A phenylalanine on a helix, one turn from a tyrosine, marked the site chosen on the PABC domain of the Schizosaccharomyces pombe cytoplasmic and nuclear polyadenylate-binding protein. The binder was an antibody Fv. All structures and binding outcomes here were computed, and none was measured.

Target: PERFTAADLAAVPEESRKQVLGELLYPKVFVREEKLSGKITGMLLEMPNSELLELLEDDSALNERVNEAIGVLQEFVD

Starting design: VH: QVQLVQSGAEVKKPGASVKVSCKASGYSLLFSIIHWVRQAPGQGLEWMGYIYPALDYTKYNEKFRGKATMTSDTSASTAYMELSSLRSDDTAVYYCARQEVFTESMDYWGQGTTVTVSS VL: DIVMTQSPSTLSASVGDRVTITCKASQDIIFMLAWYQQKPGKAPKLLISDASTLQSGVPSRFSGSGSGTEFTLTISSLQPDDFATYFCQQAYDLQTTFGQGTKLEIK

Structure prediction before any mutation:
Amino acid sequence: PERFTAADLAAVPEESRKQVLGELLYPKVFVREEKLSGKITGMLLEMPNSELLELLEDDSALNERVNEAIGVLQEFVD
Amino acid sequence: QVQLVQSGAEVKKPGASVKVSCKASGYSLLFSIIHWVRQAPGQGLEWMGYIYPALDYTKYNEKFRGKATMTSDTSASTAYMELSSLRSDDTAVYYCARQEVFTESMDYWGQGTTVTVSS
Amino acid sequence: DIVMTQSPSTLSASVGDRVTITCKASQDIIFMLAWYQQKPGKAPKLLISDASTLQSGVPSRFSGSGSGTEFTLTISSLQPDDFATYFCQQAYDLQTTFGQGTKLEIK
Repeated sequence: PERFTAADLAAVPEESRKQVLGELLYPKVFVREEKLSGKITGMLLEMPNSELLELLEDDSALNERVNEAIGVLQEFVD
Repeated sequence: QVQLVQSGAEVKKPGASVKVSCKASGYSLLFSIIHWVRQAPGQGLEWMGYIYPALDYTKYNEKFRGKATMTSDTSASTAYMELSSLRSDDTAVYYCARQEVFTESMDYWGQGTTVTVSS
Repeated sequence: DIVMTQSPSTLSASVGDRVTITCKASQDIIFMLAWYQQKPGKAPKLLISDASTLQSGVPSRFSGSGSGTEFTLTISSLQPDDFATYFCQQAYDLQTTFGQGTKLEIK
């Protein structure tokens, strides 16, 4: 199946869920913003898992969140 | 437990090629970036490039474009780097290293593969 | 290319000393800086990511600081196991680069 659902995530041991979501999000972040992609993905993973599942299916929402993360990282540079 | 195990040392003549393997265990190679780094005798660390199997994507340091070819076989959980047209100044230890998921740092390294190129 | 310059190239110190190694980047890399320790014949070992985040299993006497273009690695009380070569690495760009290394030797 092409979609990763809440049921699919529920089958993953709880301690591994963020890792699995990160593995699924990372290539989508990478194609958008190769630079800092690992750090950006780590920042996104701070969100609730239900929201992350939505981002996997909504490229526009994901791009907006990626842009927000980039903005946060740029603010560390005075 | 994450581990990267590299193929054994190689002695080659100038003009030959060599293919170094890097077998991953304890995590999925498909979803990770593997960097290749070389260290000539008595020298520092020099980044050569990376491969990202999930996107079938490679990026090379311009110095090694045409010299190095990075590939992977995800069913064998193994990344490869081939060096062509070897010269004596290609003598070095070659490392593979995994990029950490939440940073671009290299958290696990292979033990290194020594390639010696001599007449 | 982002050039990483370490100082000093060689540092002589005694067990118990506090030592500091500096790494300068040729451009702003925020806090995307890693430190590695390498002993002869061994692969590098990641000590610190994101300038100051200590990796699991690394002794607390190691610490990192800095942002922008200047970063430091500090060992608060040098132990025999700490004599090694240390490298910084910019993790800002996946086309990454390393500093030239700092060899920490016993005095």

Numbering runs sequentially along each chain. Binder residues carry VH or VL, and unmarked residues belong to the target.

Initially, F30 and its neighbours Y26, P27 and V31 met hydrophobic side chains, chiefly from CDR-H2. CDR-H3 reached the helix bearing G38, G42 and L45, while VL covered L36, K39, F76 and V77. Each variant was built on the running best and compared with it.

VH E104S with VL F31Y left predicted binding unchanged. The serine gave up the glutamate's contact with L36 and its hydrogen bonds to the S37 and G38 backbone. The tyrosine left L73 and F76 but hydrogen-bonded to K39, so gains may have offset losses. Neither mutation was kept.

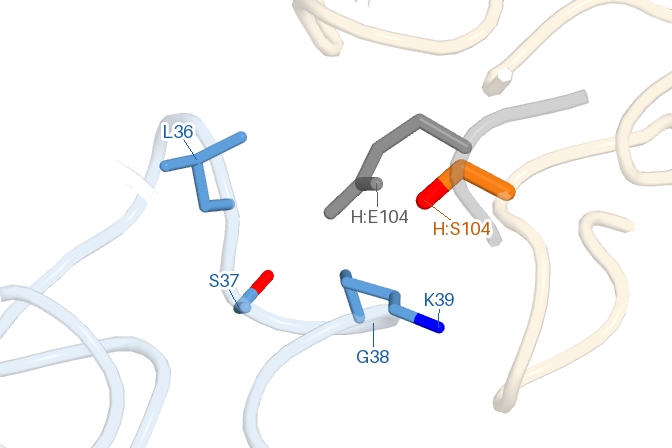
VH E104S beside L36, S37, G38 and K39, with the old side chain gray, the new one orange and target residues blue. Here and below, any dashes link polar atoms that lie close in one sampled model; the text goes by what most predictions agree on, which may be fewer bonds.

VH V101L/F102M improved predicted binding and became the running best. Where the valine had only grazed Q19 and G38, the longer leucine reached the Y26 ring. The methionine kept L45, exchanged G42 for G22 and T41, and hydrogen-bonded to K39 through its backbone. Either mutation could have been responsible.

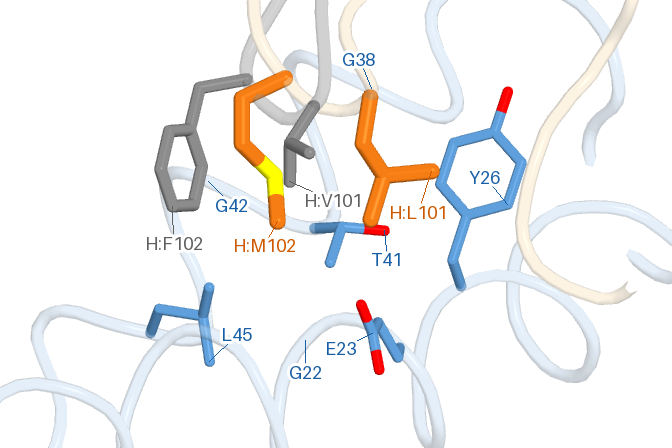
VH V101L/F102M among G22, Y26, T41, G42 and L45.

VH Y57D/T103W was predicted to be harmful and was dropped. The aspartate replaced a ring resting on F30 with a negative charge near E34, a plausible source of repulsion. The tryptophan, like the threonine before it, merely brushed K39.

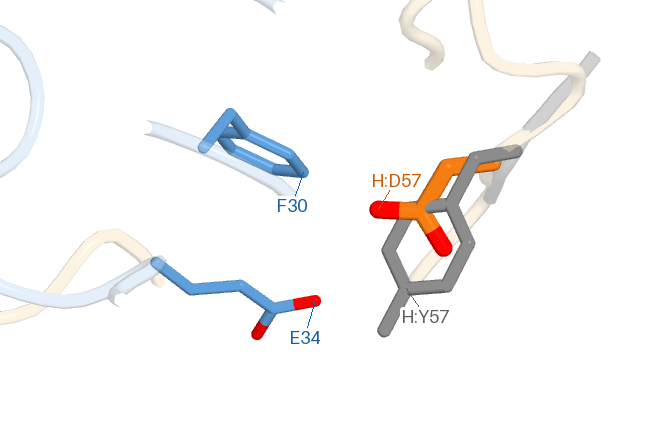
VH Y57D near F30 and E34.

With VH M102L and VL F31Y, predicted binding held level, and the running best stood. The branched leucine retained only T41 from the methionine's partners, while the tyrosine stayed against K39 and added F76. New hydrogen bonds from VH E100 and VH E104 may have compensated.

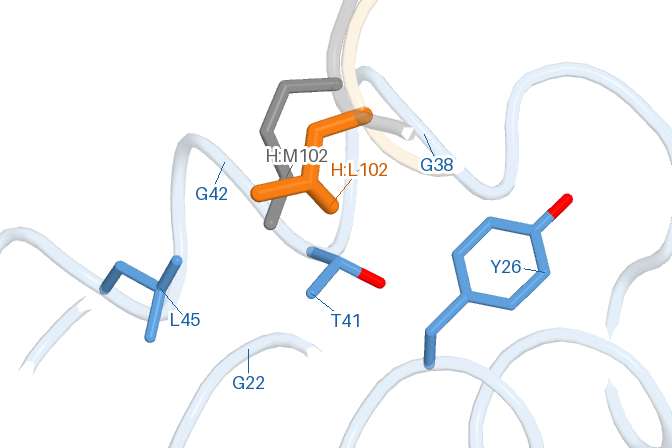
VH M102L with G22, T41 and L45.

VH Y57K with VL Y92F was predicted to be harmless but was not adopted. The lysine lay against F30, as the tyrosine had, and formed a salt bridge with E34. The phenylalanine still met K35 and L36, suggesting that the hydroxyl of VL Y92 was dispensable.

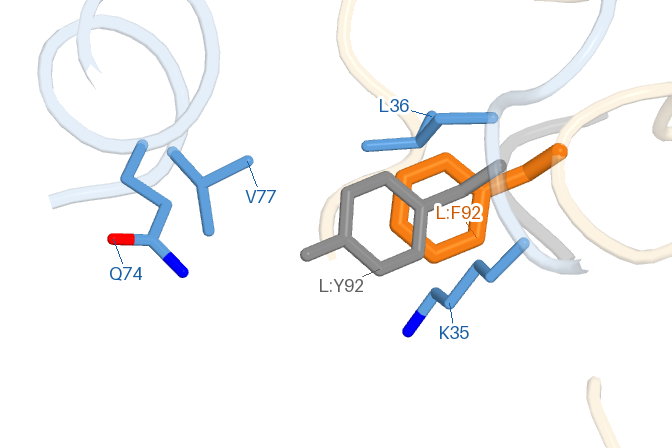
VL Y92F beside K35 and L36.

VL D28I made no appreciable difference to predicted binding and was set aside. Aspartate and isoleucine both touched V77, so this contact apparently had little preference between a charged and a nonpolar partner.

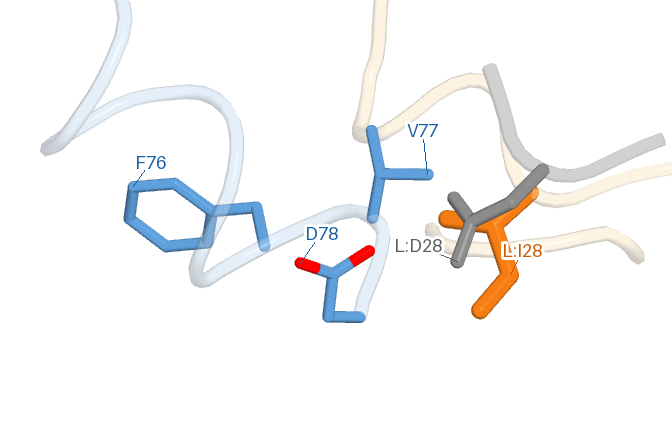
VL D28I near F76, V77 and D78.

VH L101H with VL M32F sharply reduced predicted binding and was discarded. The histidine kept Y26 and added E23, while the phenylalanine kept K39 but lost L36. Nearby, VH M102 slipped away from G22 and T41. Rigid rings may have fitted poorly where aliphatic chains had sat, although neither mutation was tested alone.

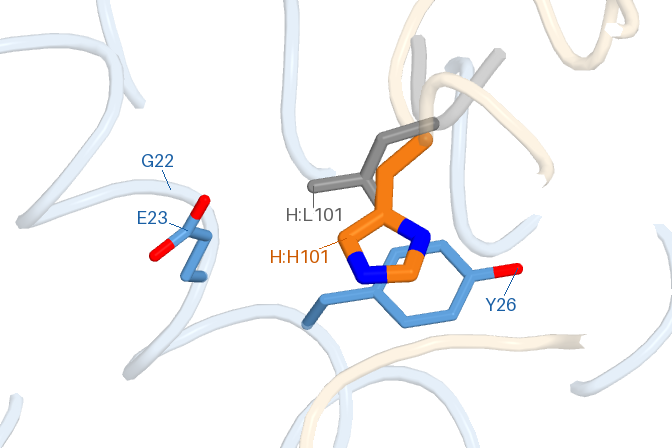
VH L101H with G22, E23 and Y26.

Under VH Y57V/L101N, predicted binding was probably reduced, and the pair was not kept. The short valine lost the tyrosine's hold on F30. The asparagine stayed against Y26 and hydrogen-bonded to E23, but that bond perhaps failed to repay the lost hydrophobic cover, especially as VH E100 now lay near the like charge of E23.

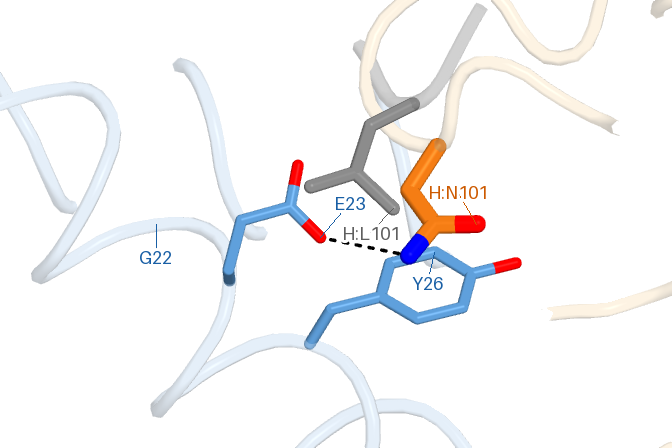
VH L101N with G22, E23 and Y26.

VH L55W with VL D28Y reduced predicted binding and was rejected. The leucine had spanned P27, F30 and V31, whereas the tryptophan met only P27, and VH Y52 also lost F30. The new tyrosine made less contact with V77 than the aspartate had. Extra bulk seemed to loosen the fit.

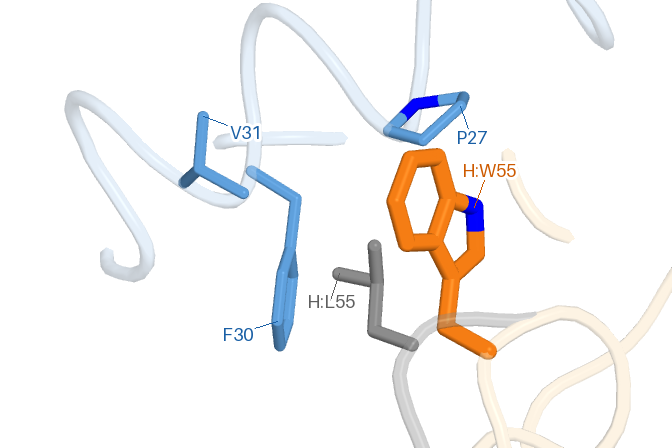
VH L55W beside P27, F30 and V31.

The reversion VH M102F left predicted binding unchanged, so the methionine stayed. Phenylalanine covered the same G22, T41 and L45, without the backbone hydrogen bond to K39. Because this variant differed from the start only by VH V101L, it pointed to that leucine as the main source of the earlier gain.

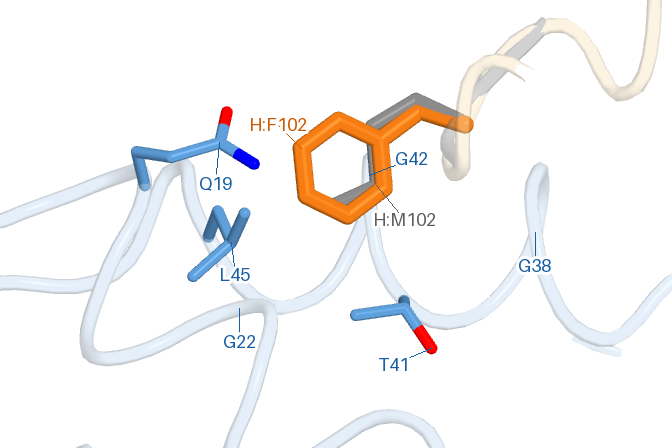
VH M102F among G22, T41 and L45.

VH Y57M/T103D was harmless in the prediction, though not carried forward. Methionine took over the tyrosine's contact with F30, and the aspartate lost only the threonine's glancing touch on K39. Across the variants at VH position 57, reaching F30 appeared to matter more than being aromatic.

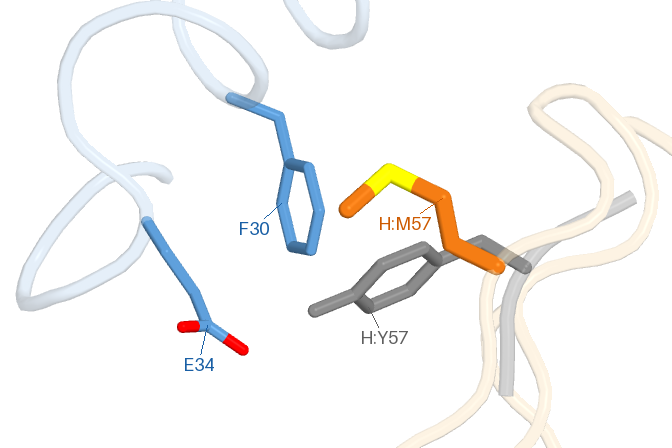
VH Y57M near F30 and E34.

VH Q99V was predicted to be slightly helpful and entered the running best. The glutamine had hydrogen-bonded to Y26, whereas the valine found no lasting partner on the target, and VH M102 lost G22. The contacts did not explain the gain.

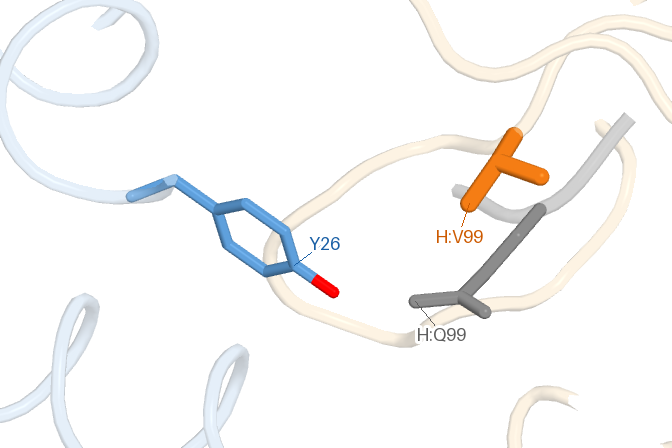
VH Q99V beside Y26.

With VH F31D/I33F, predicted binding was reduced, and the running best stood. The aspartate traded a nonpolar contact with L24 for a place near the similarly charged E23. The new phenylalanine kept the isoleucine's Y26 contact and added F30, but CDR-H2 lost contacts with P27 and V31. Repulsion, crowding or both may have contributed.

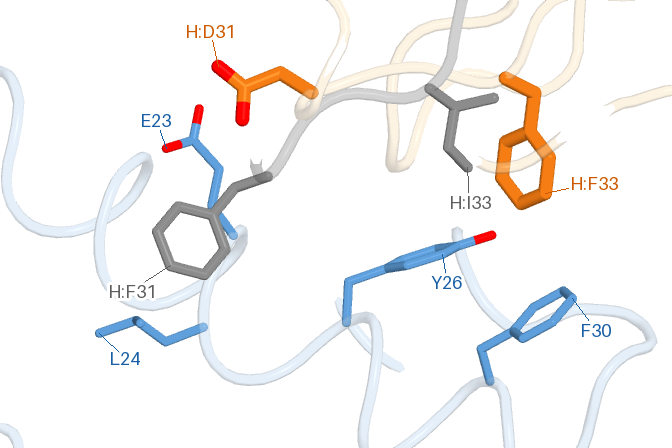
VH F31D/I33F with E23, L24, Y26 and F30.

VH F31L with VL M32V slightly improved predicted binding, and both were kept. The leucine gave up L24 and only skimmed E23, while the valine held K39 but released L36. VL I30 now reached L36, and VL Y92 formed a backbone-to-backbone hydrogen bond with it. The smaller side chains may have let their neighbours settle closer.

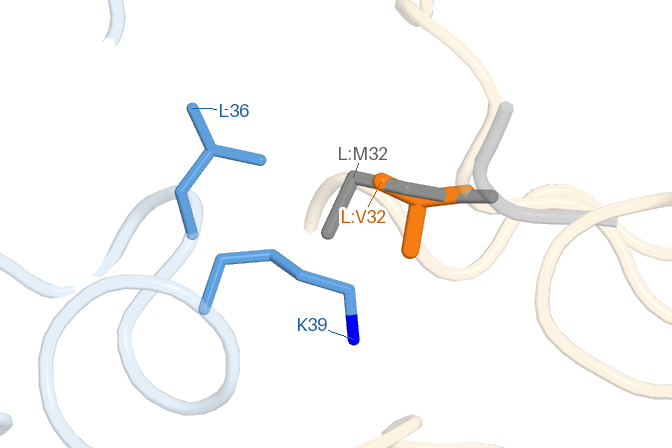
VL M32V beside L36 and K39.

VH Y50H was predicted to be harmful and was not retained. The tyrosine had rested against F30, but the smaller, more polar histidine made no persistent contact. The VL contacts just gained at L36 also disappeared, as did a salt bridge from VL D93 to K35, suggesting that the tyrosine helped seat the wider interface.

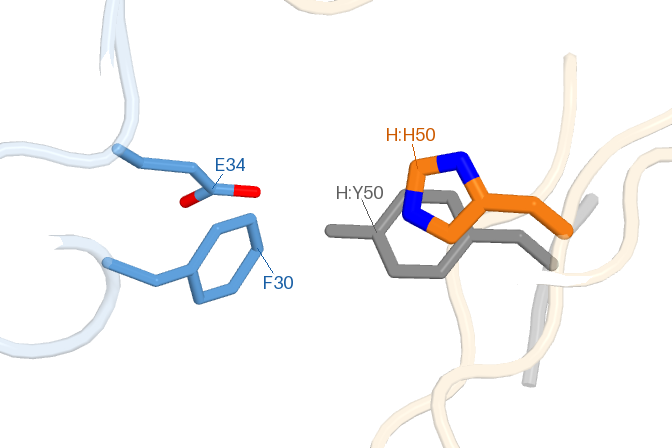
VH Y50H near F30 and E34.

The best design overall carried VH F31L/Q99V/V101L/F102M and VL M32V. Its predicted binding was greatly improved over the start, and its interface was modelled with moderate confidence.

Final design: VH: QVQLVQSGAEVKKPGASVKVSCKASGYSLLLSIIHWVRQAPGQGLEWMGYIYPALDYTKYNEKFRGKATMTSDTSASTAYMELSSLRSDDTAVYYCARVELMTESMDYWGQGTTVTVSS VL: DIVMTQSPSTLSASVGDRVTITCKASQDIIFVLAWYQQKPGKAPKLLISDASTLQSGVPSRFSGSGSGTEFTLTISSLQPDDFATYFCQQAYDLQTTFGQGTKLEIK

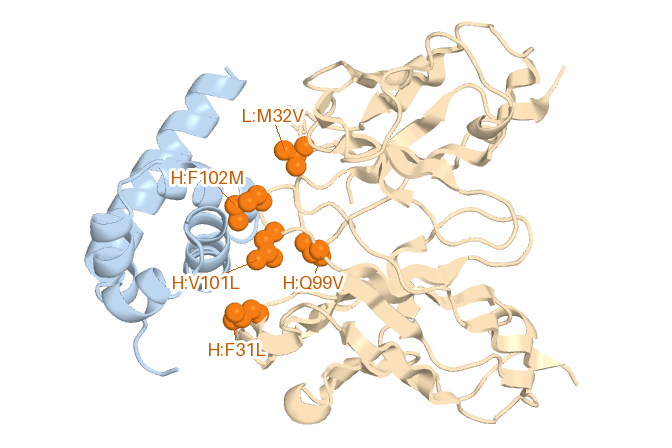
The final complex, with the target pale blue, the binder pale orange and the side chains that differ from the start as orange spheres.

The predictions favored a close hydrophobic cover over Y26, P27, F30 and V31. It came from tyrosines at VH 50 and 52, leucines at VH 55 and 101, isoleucine at VH 33, and a side chain at VH 57 long enough to reach F30, whether tyrosine, lysine or methionine. Near T41, VH 102 accepted methionine, leucine or phenylalanine. Around K35, L36 and K39, the favored arrangement had an aromatic ring at VL 92, an aliphatic side chain at VL 32, and aspartates at VL 50 and 93 paired with the target's lysines.

The predictions disfavored histidine at VH 50. On the less direct evidence of paired mutations, they also argued against aspartate beside E23 or E34, bulkier rings at VH 33, VH 55 or VL 32, and polar replacements for the VH 101 leucine that lay against Y26.